The target is a bacterial 5-hydroxyisourate hydrolase.

Target sequence: MAAPPPTISTHVLDLGRGEPATGVPVAIFRLSPAGQPELLGEMTTDPDGRVVDLLGGAELIAGDYQLVFDMAAYADDQGAEPAFFENLALGFRIDDVGRGYHVPLLLSPFGVSSYRGS

Starting minibinder: GGIIAFYERYFDDDEDFIIILLPEPRGEDEARELLEELRKEREFVEREEPDDEGLERVFDIKEEFLRRALRELEEEERRRQ

Here is the predicted structure of the unmutated complex.
């Protein structure tokens, strides 16, 4: 069996609660050179706060990507006060399609952090 | 008050990045509170994403910023006295 194809994954951690952020709606887009978005997938984070394959089995193609996290929907689902960041969008460029990309999102009550993980 | 953004790209044609948004503390008490919260956050995240160099860098940047901010606030207070 061949190894799984490279993909894009995320891991959302709710640092204010000290728990993975479960059920966060995540959309992923690839942008054309003119900046027109193409929706590639819509998923929600699993019980561990992860989406392991945001491309849903599709091929990873070089380009400019955008992940959009619906933080308002997450806050509503938790019965929490409205989030300061109602939607968070992370834009990044992928050139090397021979590897996977892990883009965690760290949510704190006062801020947010992200980075490209291994 | 406000939000401070940090952006870091790794050198040498790397696609790595770090983006951090965190509040600028307004006083010594807030700075100390944020540092304590950061300690708790780091412990949790290290359990969820062990041995992640990018993660370690994110927390190092946050800690360095808050400790510097605390030192500056402490120096301002000493100058007033």
């Amino acid at each position: 069996m061949a190894a799984p194809p490279p993909t894009i994954s995320t891991h959302v951690l709710d640092l204010g609660r000290g728990e993975p952020a479960t059920g966060v709606p995540v959309a992923i887009f690839r942008l054309s050179p003119a900046g027109q978005p193409e929706l590639l997938g819509e998923m929600t984070t699993d019980p561990d706060g992860r989406v392991v394959d945001l491309l849903g089995g599709a091929e990873l193609i070089a380009g400019d990507y955008q992940l959009v996290f619906d933080m308002a929907a997450y806050a509503d689902d938790q019965g929490a006060e409205p989030a300061f960041f109602e939607n968070l969008a992370l834009g990044f460029r992928i050139d090397d399609v021979g590897r996977g990309y892990h883009v965690p999102l760290l949510l704190s009550p006062f801020g947010v952090s992200s980075y490209r993980g291994s | 008050g406000g939000i401070i953004a940090f952006y870091e790209r790794y050198f040498d044609d790397d696609e790595d990045f770090i983006i951090i948004l965190l509040p600028e503390p307004r006083g010594e008490d807030e700075a100390r509170e944020l540092l304590e919260e950061l300690r708790k956050e780091r412990e949790f995240v290290e359990r969820e994403e062990p041995d992640d160099e990018g993660l370690e860098r994110v927390f190092d940047i946050k800690e360095e910023f808050l400790r510097r901010a605390l030192r500056e606030l402490e120096e301002e207070e000493r100058r007033r006295q």

Every structure and every change in binding described here is a computed prediction, not a measurement.

## Step 1: E15Y, F44Y, K62I

With E15Y, F44Y and K62I, the binder underperforms the starting design in silico. Originally, loop residue E15 grazes target R116, F44 in helix 1 rests on target L13, L15, G18 and E19, and K62 in helix 2 hydrogen-bonds to target S113. Isoleucine cannot make that bond, but the variant has no reliable pose to reveal the cause.

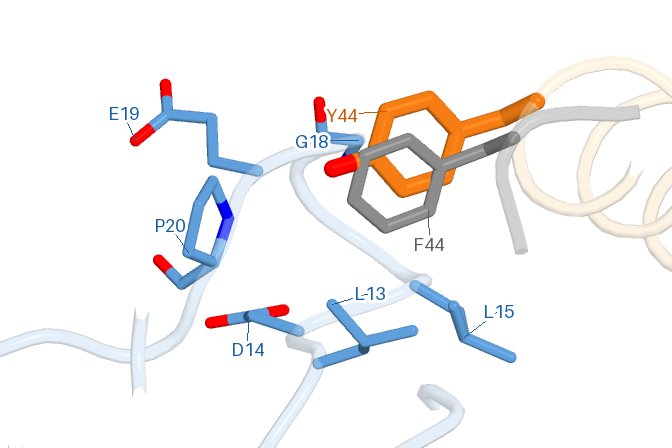
F44Y near target L13, L15, G18 and E19, with the old side chain gray, the new one orange and target residues blue. Only one of the repeated predictions is pictured each time, with dashes for its possible hydrogen bonds; a bond that most other predictions lack is treated as absent in the text.

## Step 2: E15N, F17Y, D52I

E15N, F17Y and D52I together also underperform. In the incumbent, F17 on strand 2 packs against target F92, Y115 and R116, while loop residue D52 hydrogen-bonds to target Y115. Isoleucine forfeits that polar contact, although the variant's placement is too uncertain to confirm an explanation.

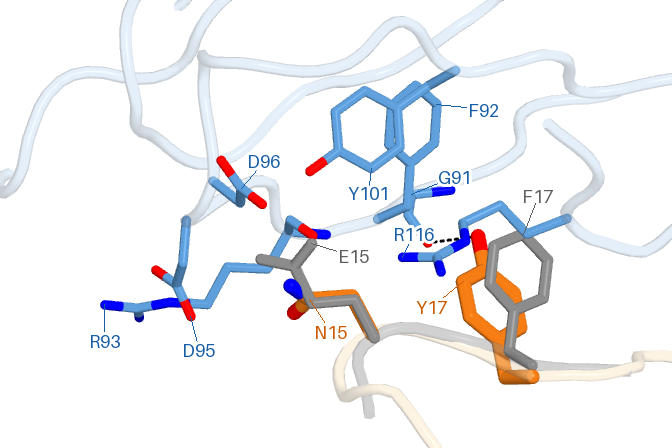
F17Y and E15N near target F92, D95 and R116.

## Step 3: E15M, E49R, D52A

The combination of E15M, E49R and D52A underperforms in silico. Binder E49, in the loop after helix 1, hydrogen-bonds to target H11 and H102 and forms a salt bridge with target R50. Arginine plausibly turns that attraction into repulsion, though no dependable pose emerges.

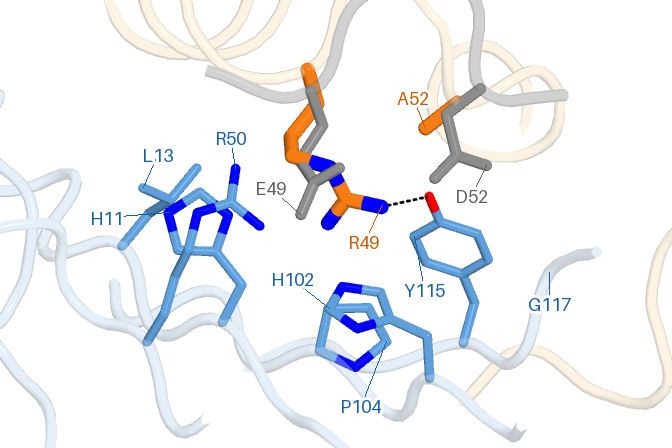
E49R and D52A near target H11, R50, H102 and Y115.

## Step 4: D16N, L22A, E41F

D16N, L22A and E41F yield a design that underperforms the incumbent. Loop residue 16 trades its salt bridge with target R116 for a neutral hydrogen bond, a possible cost. Position 22 on strand 2 remains marginal, and F41 in helix 1 contacts target L15 as the glutamate did.

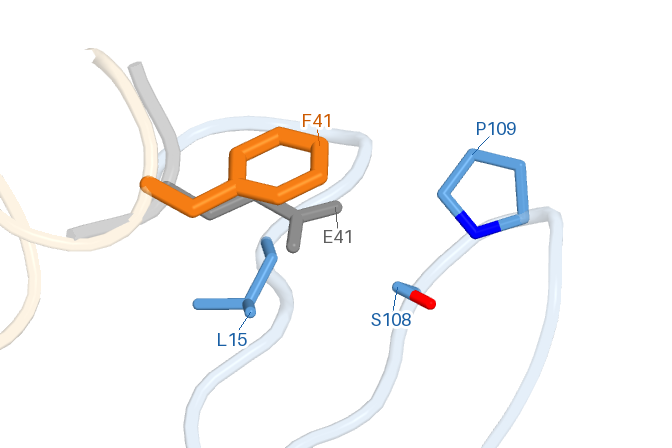
E41F near target L15, S108 and P109.

## Step 5: V58N

V58N outperforms the starting design in silico and becomes the incumbent. In helix 2, valine only packs against target Y115. Asparagine keeps that contact and adds hydrogen bonds to target S113 and the S114 backbone, suggesting that a small amide suits this polar strand surface. Elsewhere, binder D52 shifts from target Y115 to G117 and S118, and binder D16 loses its salt bridge.

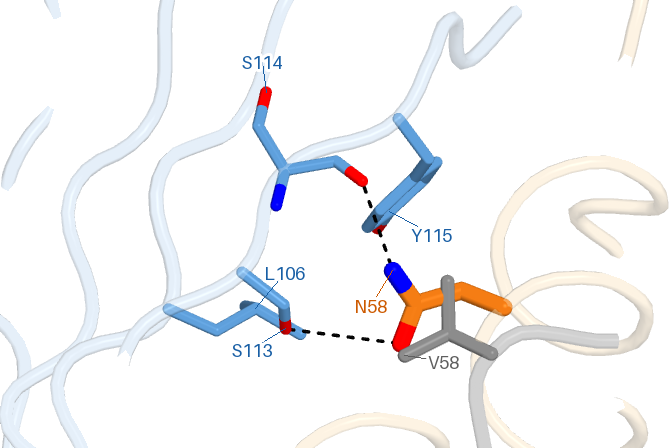
V58N near target S113, S114 and Y115.

## Step 6: D12W

D12W performs on a par with the incumbent and is not retained. Both side chains at this binder loop position merely brush target R116, so the large ring apparently finds little surface to bury.

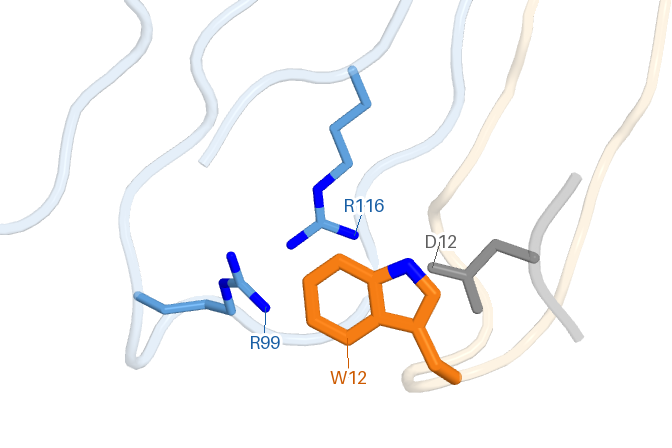
D12W near target R99 and R116, with the old binder superposed on the new pose.

## Step 7: D12A, E48Q, N58D

D12A, E48Q and N58D leave predicted performance about level, and the incumbent stays. Binder A12 touches target D95, while Q48 in helix 1 preserves the packing on target L13 and the backbone hydrogen bond to target R50. Binder D58 still engages target S113 and Y115 but, lacking a side-chain donor, loses the S114 backbone. That loss is either minor or offset.

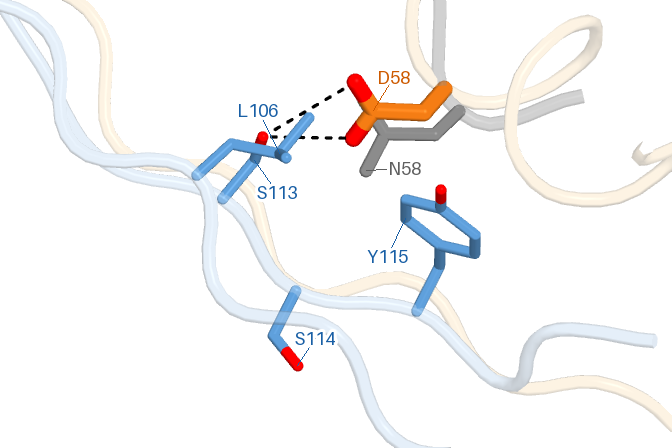
N58D near target S113, S114 and Y115.

## Step 8: E15D, F44R, V45Y

With E15D, F44R and V45Y, the design underperforms severely and cannot be placed with confidence. The incumbent's F44 and V45 cover target L13 and L15, with V45 also reaching L106. Adding charge and bulk over these leucines may disrupt the hydrophobic fit, but the edits cannot be separated.

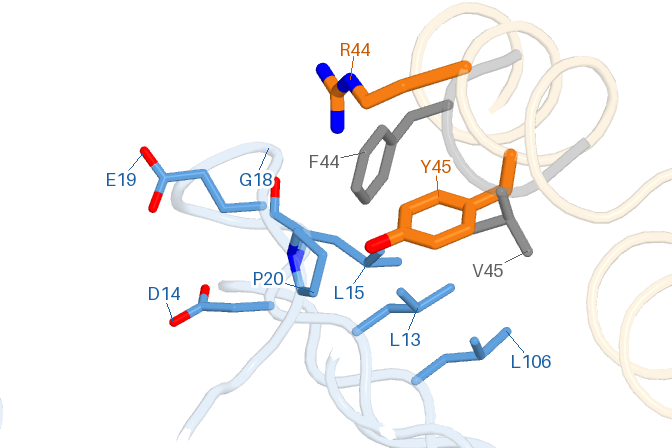
F44R and V45Y near target L13, L15 and L106, with the variant superposed on the earlier pose.

## Step 9: F17Y, E41D, D52W

F17Y, E41D and D52W underperform in silico. Binder residue 17 moves from target V103, Y115 and R116 toward G91 and F92, gaining a backbone bond to R116. The shorter D41 loses target S108 and F110, while W52 leaves target G117 and S118 for P104, L106 and Y115. Binder L34 and E37 also release target F110, so the new packing may not repay what is displaced.

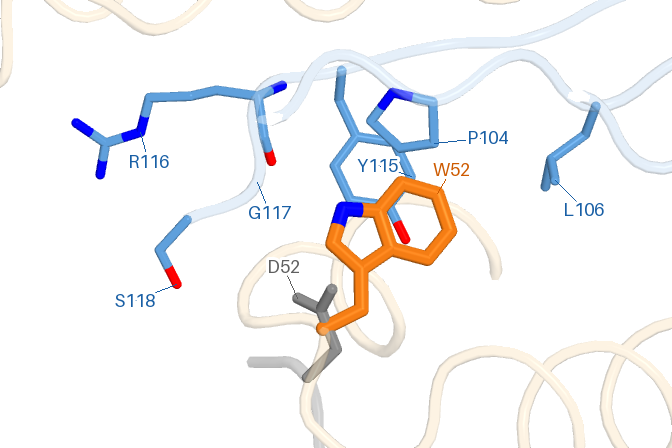
D52W near target P104, L106, Y115 and S118.

## Step 10: D14H, I20K, L55N

A variant carrying D14H, I20K and L55N underperforms by a wide margin. Binder D14 in the loop and I20 on strand 2 make only glancing contacts, whereas L55 in helix 2 packs on target Y115. Losing that nonpolar support is a candidate explanation, untested without a trustworthy pose.

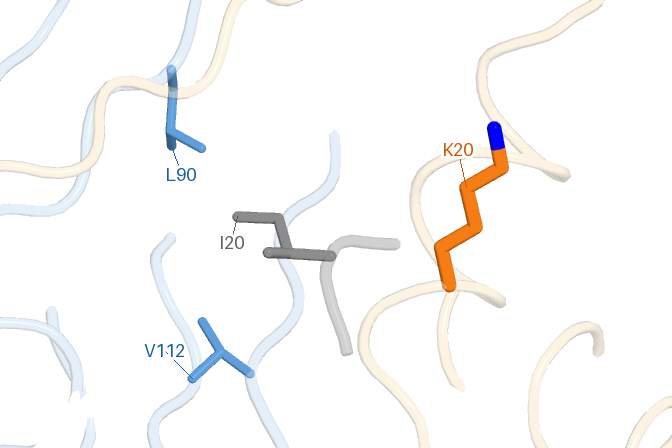
I20K near target L90 and V112, with the variant superposed on the earlier pose.

## Step 11: I3Y, F17W, I20K

I3Y, F17W and I20K jointly underperform. Binder Y3, on strand 1, scarcely reaches target N87. W17 keeps target Y115 but loses V103 and R116, and the backbone bond to target V112 passes from binder L21 to K20. This suggests disturbed strand pairing, perhaps because tryptophan fits less well than phenylalanine.

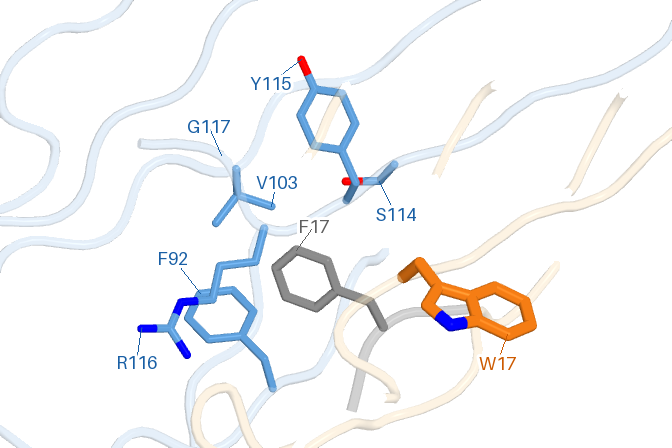
F17W near target V103, Y115 and R116.

## Step 12: N58H

N58H alone underperforms the incumbent in silico. Histidine retains target S113 and Y115 but misses the S114 backbone, and binder E41 loses target F110. Since aspartate misses the same bond in step 7 without an evident net penalty, the ring's bulk may matter too.

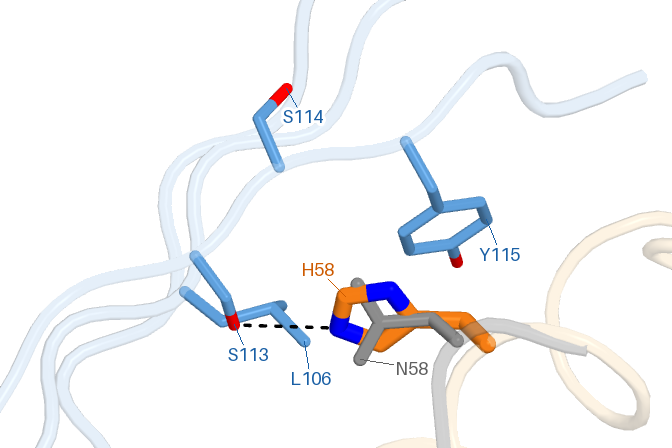
N58H near target S113, S114 and Y115.

## Step 13: Y10R, L34R, D52S

Y10R, L34R and D52S outperform in silico, and all three are carried forward. Loop residue 10, previously without a stable contact, forms a salt bridge with target D95, despite the nearby positive charge of target R93. R34 in helix 1 packs on target F110 as leucine did, although binder E37 and E41 lose it. Binder S52 leaves target G117 and S118 to hydrogen-bond and pack with Y115. Either new polar contact could contribute.

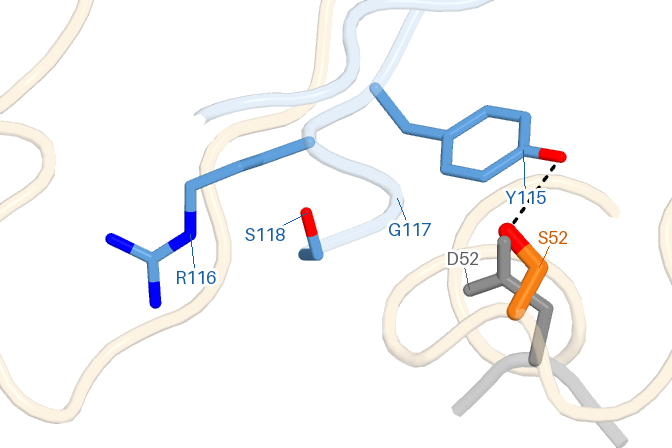
D52S near target Y115, G117 and S118.

## Step 14: D12E, V45F, F59Y

D12E, V45F and F59Y underperform heavily, with no credible pose. In the incumbent, D12 lies beside the like-charged target D95, while V45 and helix 2 residue F59 both contact target L106. Enlarging both of the latter may crowd this leucine.

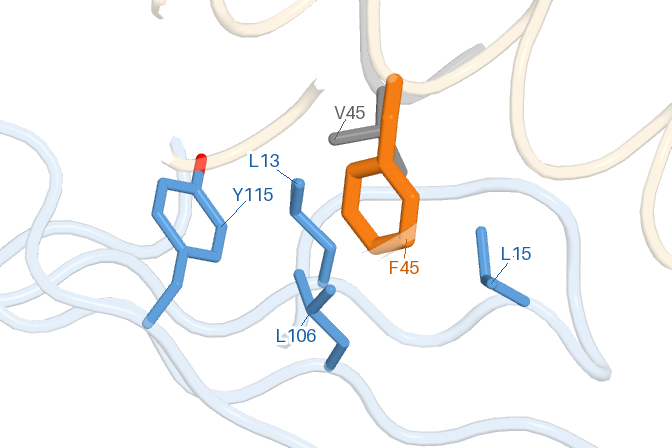
V45F near target L13, L15 and L106.

## Step 15: I19F, E48M, G54N

I19F, E48M and G54N outperform the incumbent in silico and replace it. On strand 2, F19 keeps target L90 and the backbone bond to S114, and now packs on S114 too. The flexible, nonpolar M48 extends from target L13 to H11 and P20. N54 in helix 2 adds packing on target Y115 and, like glycine, bonds to the R116 backbone. Binder D16 regains its salt bridge, and E41 its bond to target S108. Fuller packing probably helps, though no edit can be credited individually.

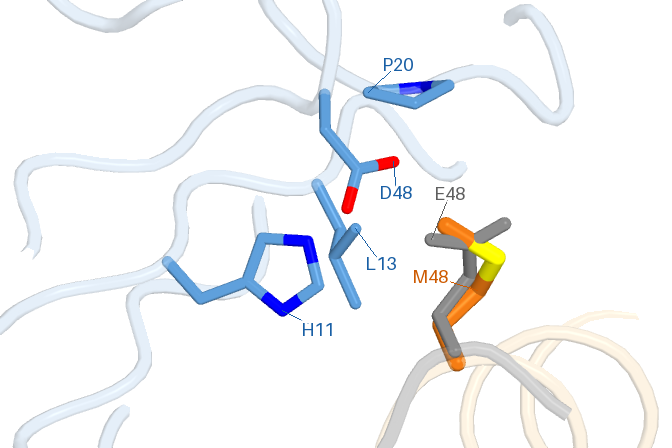
E48M near target H11, L13 and P20.

## Step 16: F19R, I20Q, E49M

With F19R, I20Q and E49M, the binder underperforms drastically. Arginine would put a charge against target L90, glutamine alters the packing on target S113, and methionine cannot reproduce E49's polar bonds to target H11, H102 and R50. The pose is unresolved, so these remain possible causes.

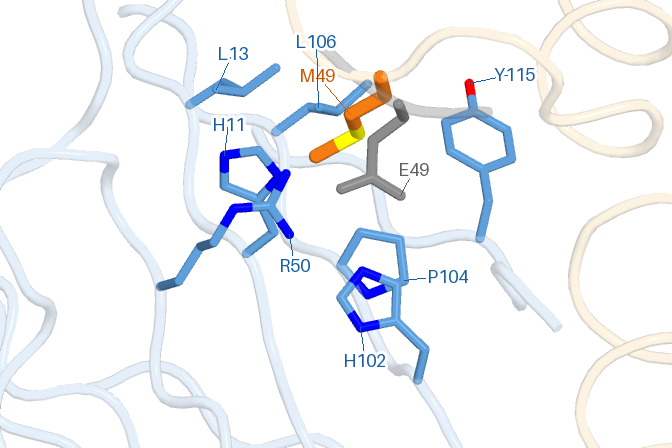
E49M near target H11, R50 and H102.

## Step 17: F44L

F44L roughly matches the incumbent in silico and is not adopted. Leucine keeps target L15 and G18 but gives up L13 and E19, while binder M48 loses target H11. A smaller hydrophobic residue therefore seems sufficient here.

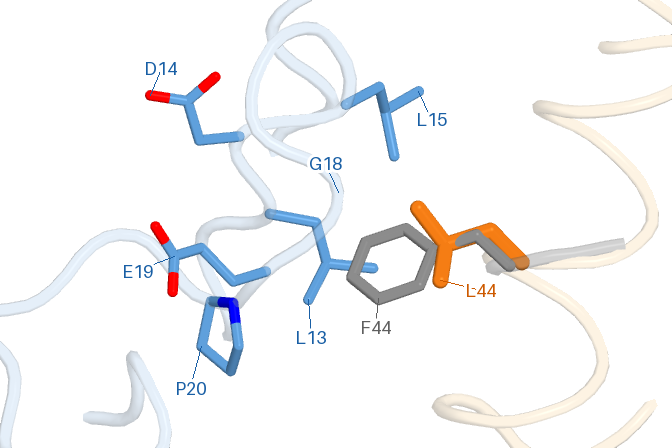
F44L near target L13, L15, G18 and E19.

## Step 18: V45F

On its own, V45F underperforms by a large margin. Phenylalanine keeps target L13, L15 and L106 and even reaches Y115, but binder F17 loses target V103 and binder E49 loses target P104. The ring may wedge the surfaces apart, consistent with the aromatic replacements in steps 8 and 14.

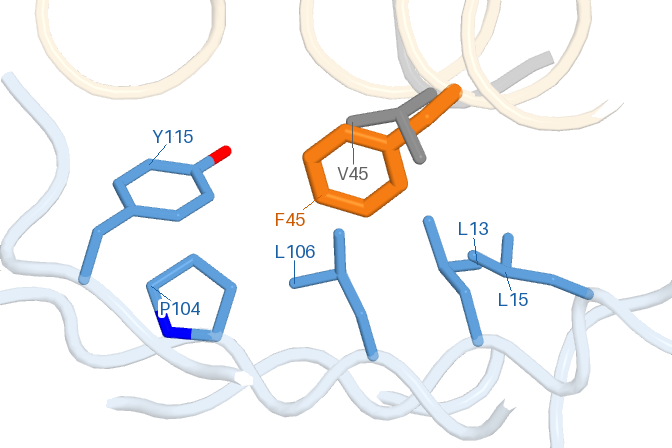
V45F near target L13, L15, L106 and Y115.

## The resulting design and the target's preferences

The best design is that of step 15, carrying Y10R, I19F, L34R, E48M, D52S, G54N and V58N. It far outperforms the starting design in silico, with a confidently predicted interface.

Final sequence: GGIIAFYERRFDDDEDFIFILLPEPRGEDEARERLEELRKEREFVERMEPDSENLERNFDIKEEFLRRALRELEEEERRRQ

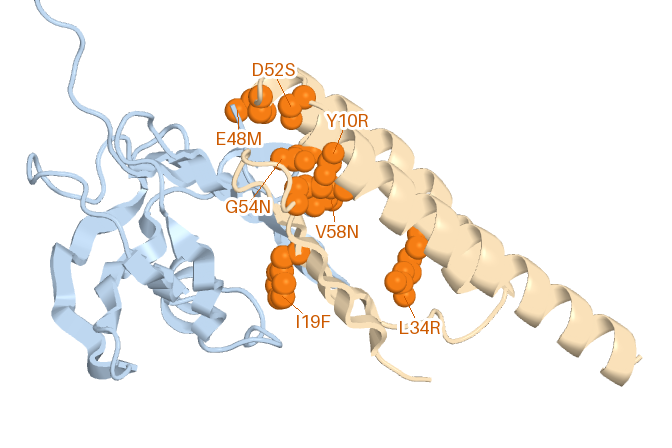
The final complex, with the target pale blue, the binder pale orange and side chains that differ from the start as orange spheres.

The predictions favor a binder strand paired with the target backbone at V112, S114 and R116, through binder L21, F19 and F17, whose nonpolar side chains cover target F85, L90, F92 and V103. Alongside it, the target's L13, L15 and L106 suit a compact valine at binder position 45, flanked by phenylalanine or leucine at 44, methionine at 48 and phenylalanine at 59.

Around target S113 to Y115, the models prefer a small polar residue at binder position 58, with asparagine the best supported, while N54 and L55 pack on the tyrosine. The best design also keeps E49 facing target H11, H102 and R50, and D16 facing target R116, although neither acid is tested alone.

The clearest thing to avoid is an aromatic ring at binder position 45, followed by histidine at 58. Combined edits argue more tentatively against larger rings at 17, positive charge at 19 or 44, and removing the acid at 49. Throughout, predicted binding appears to depend more on the fit of each side chain than on the extra surface it touches.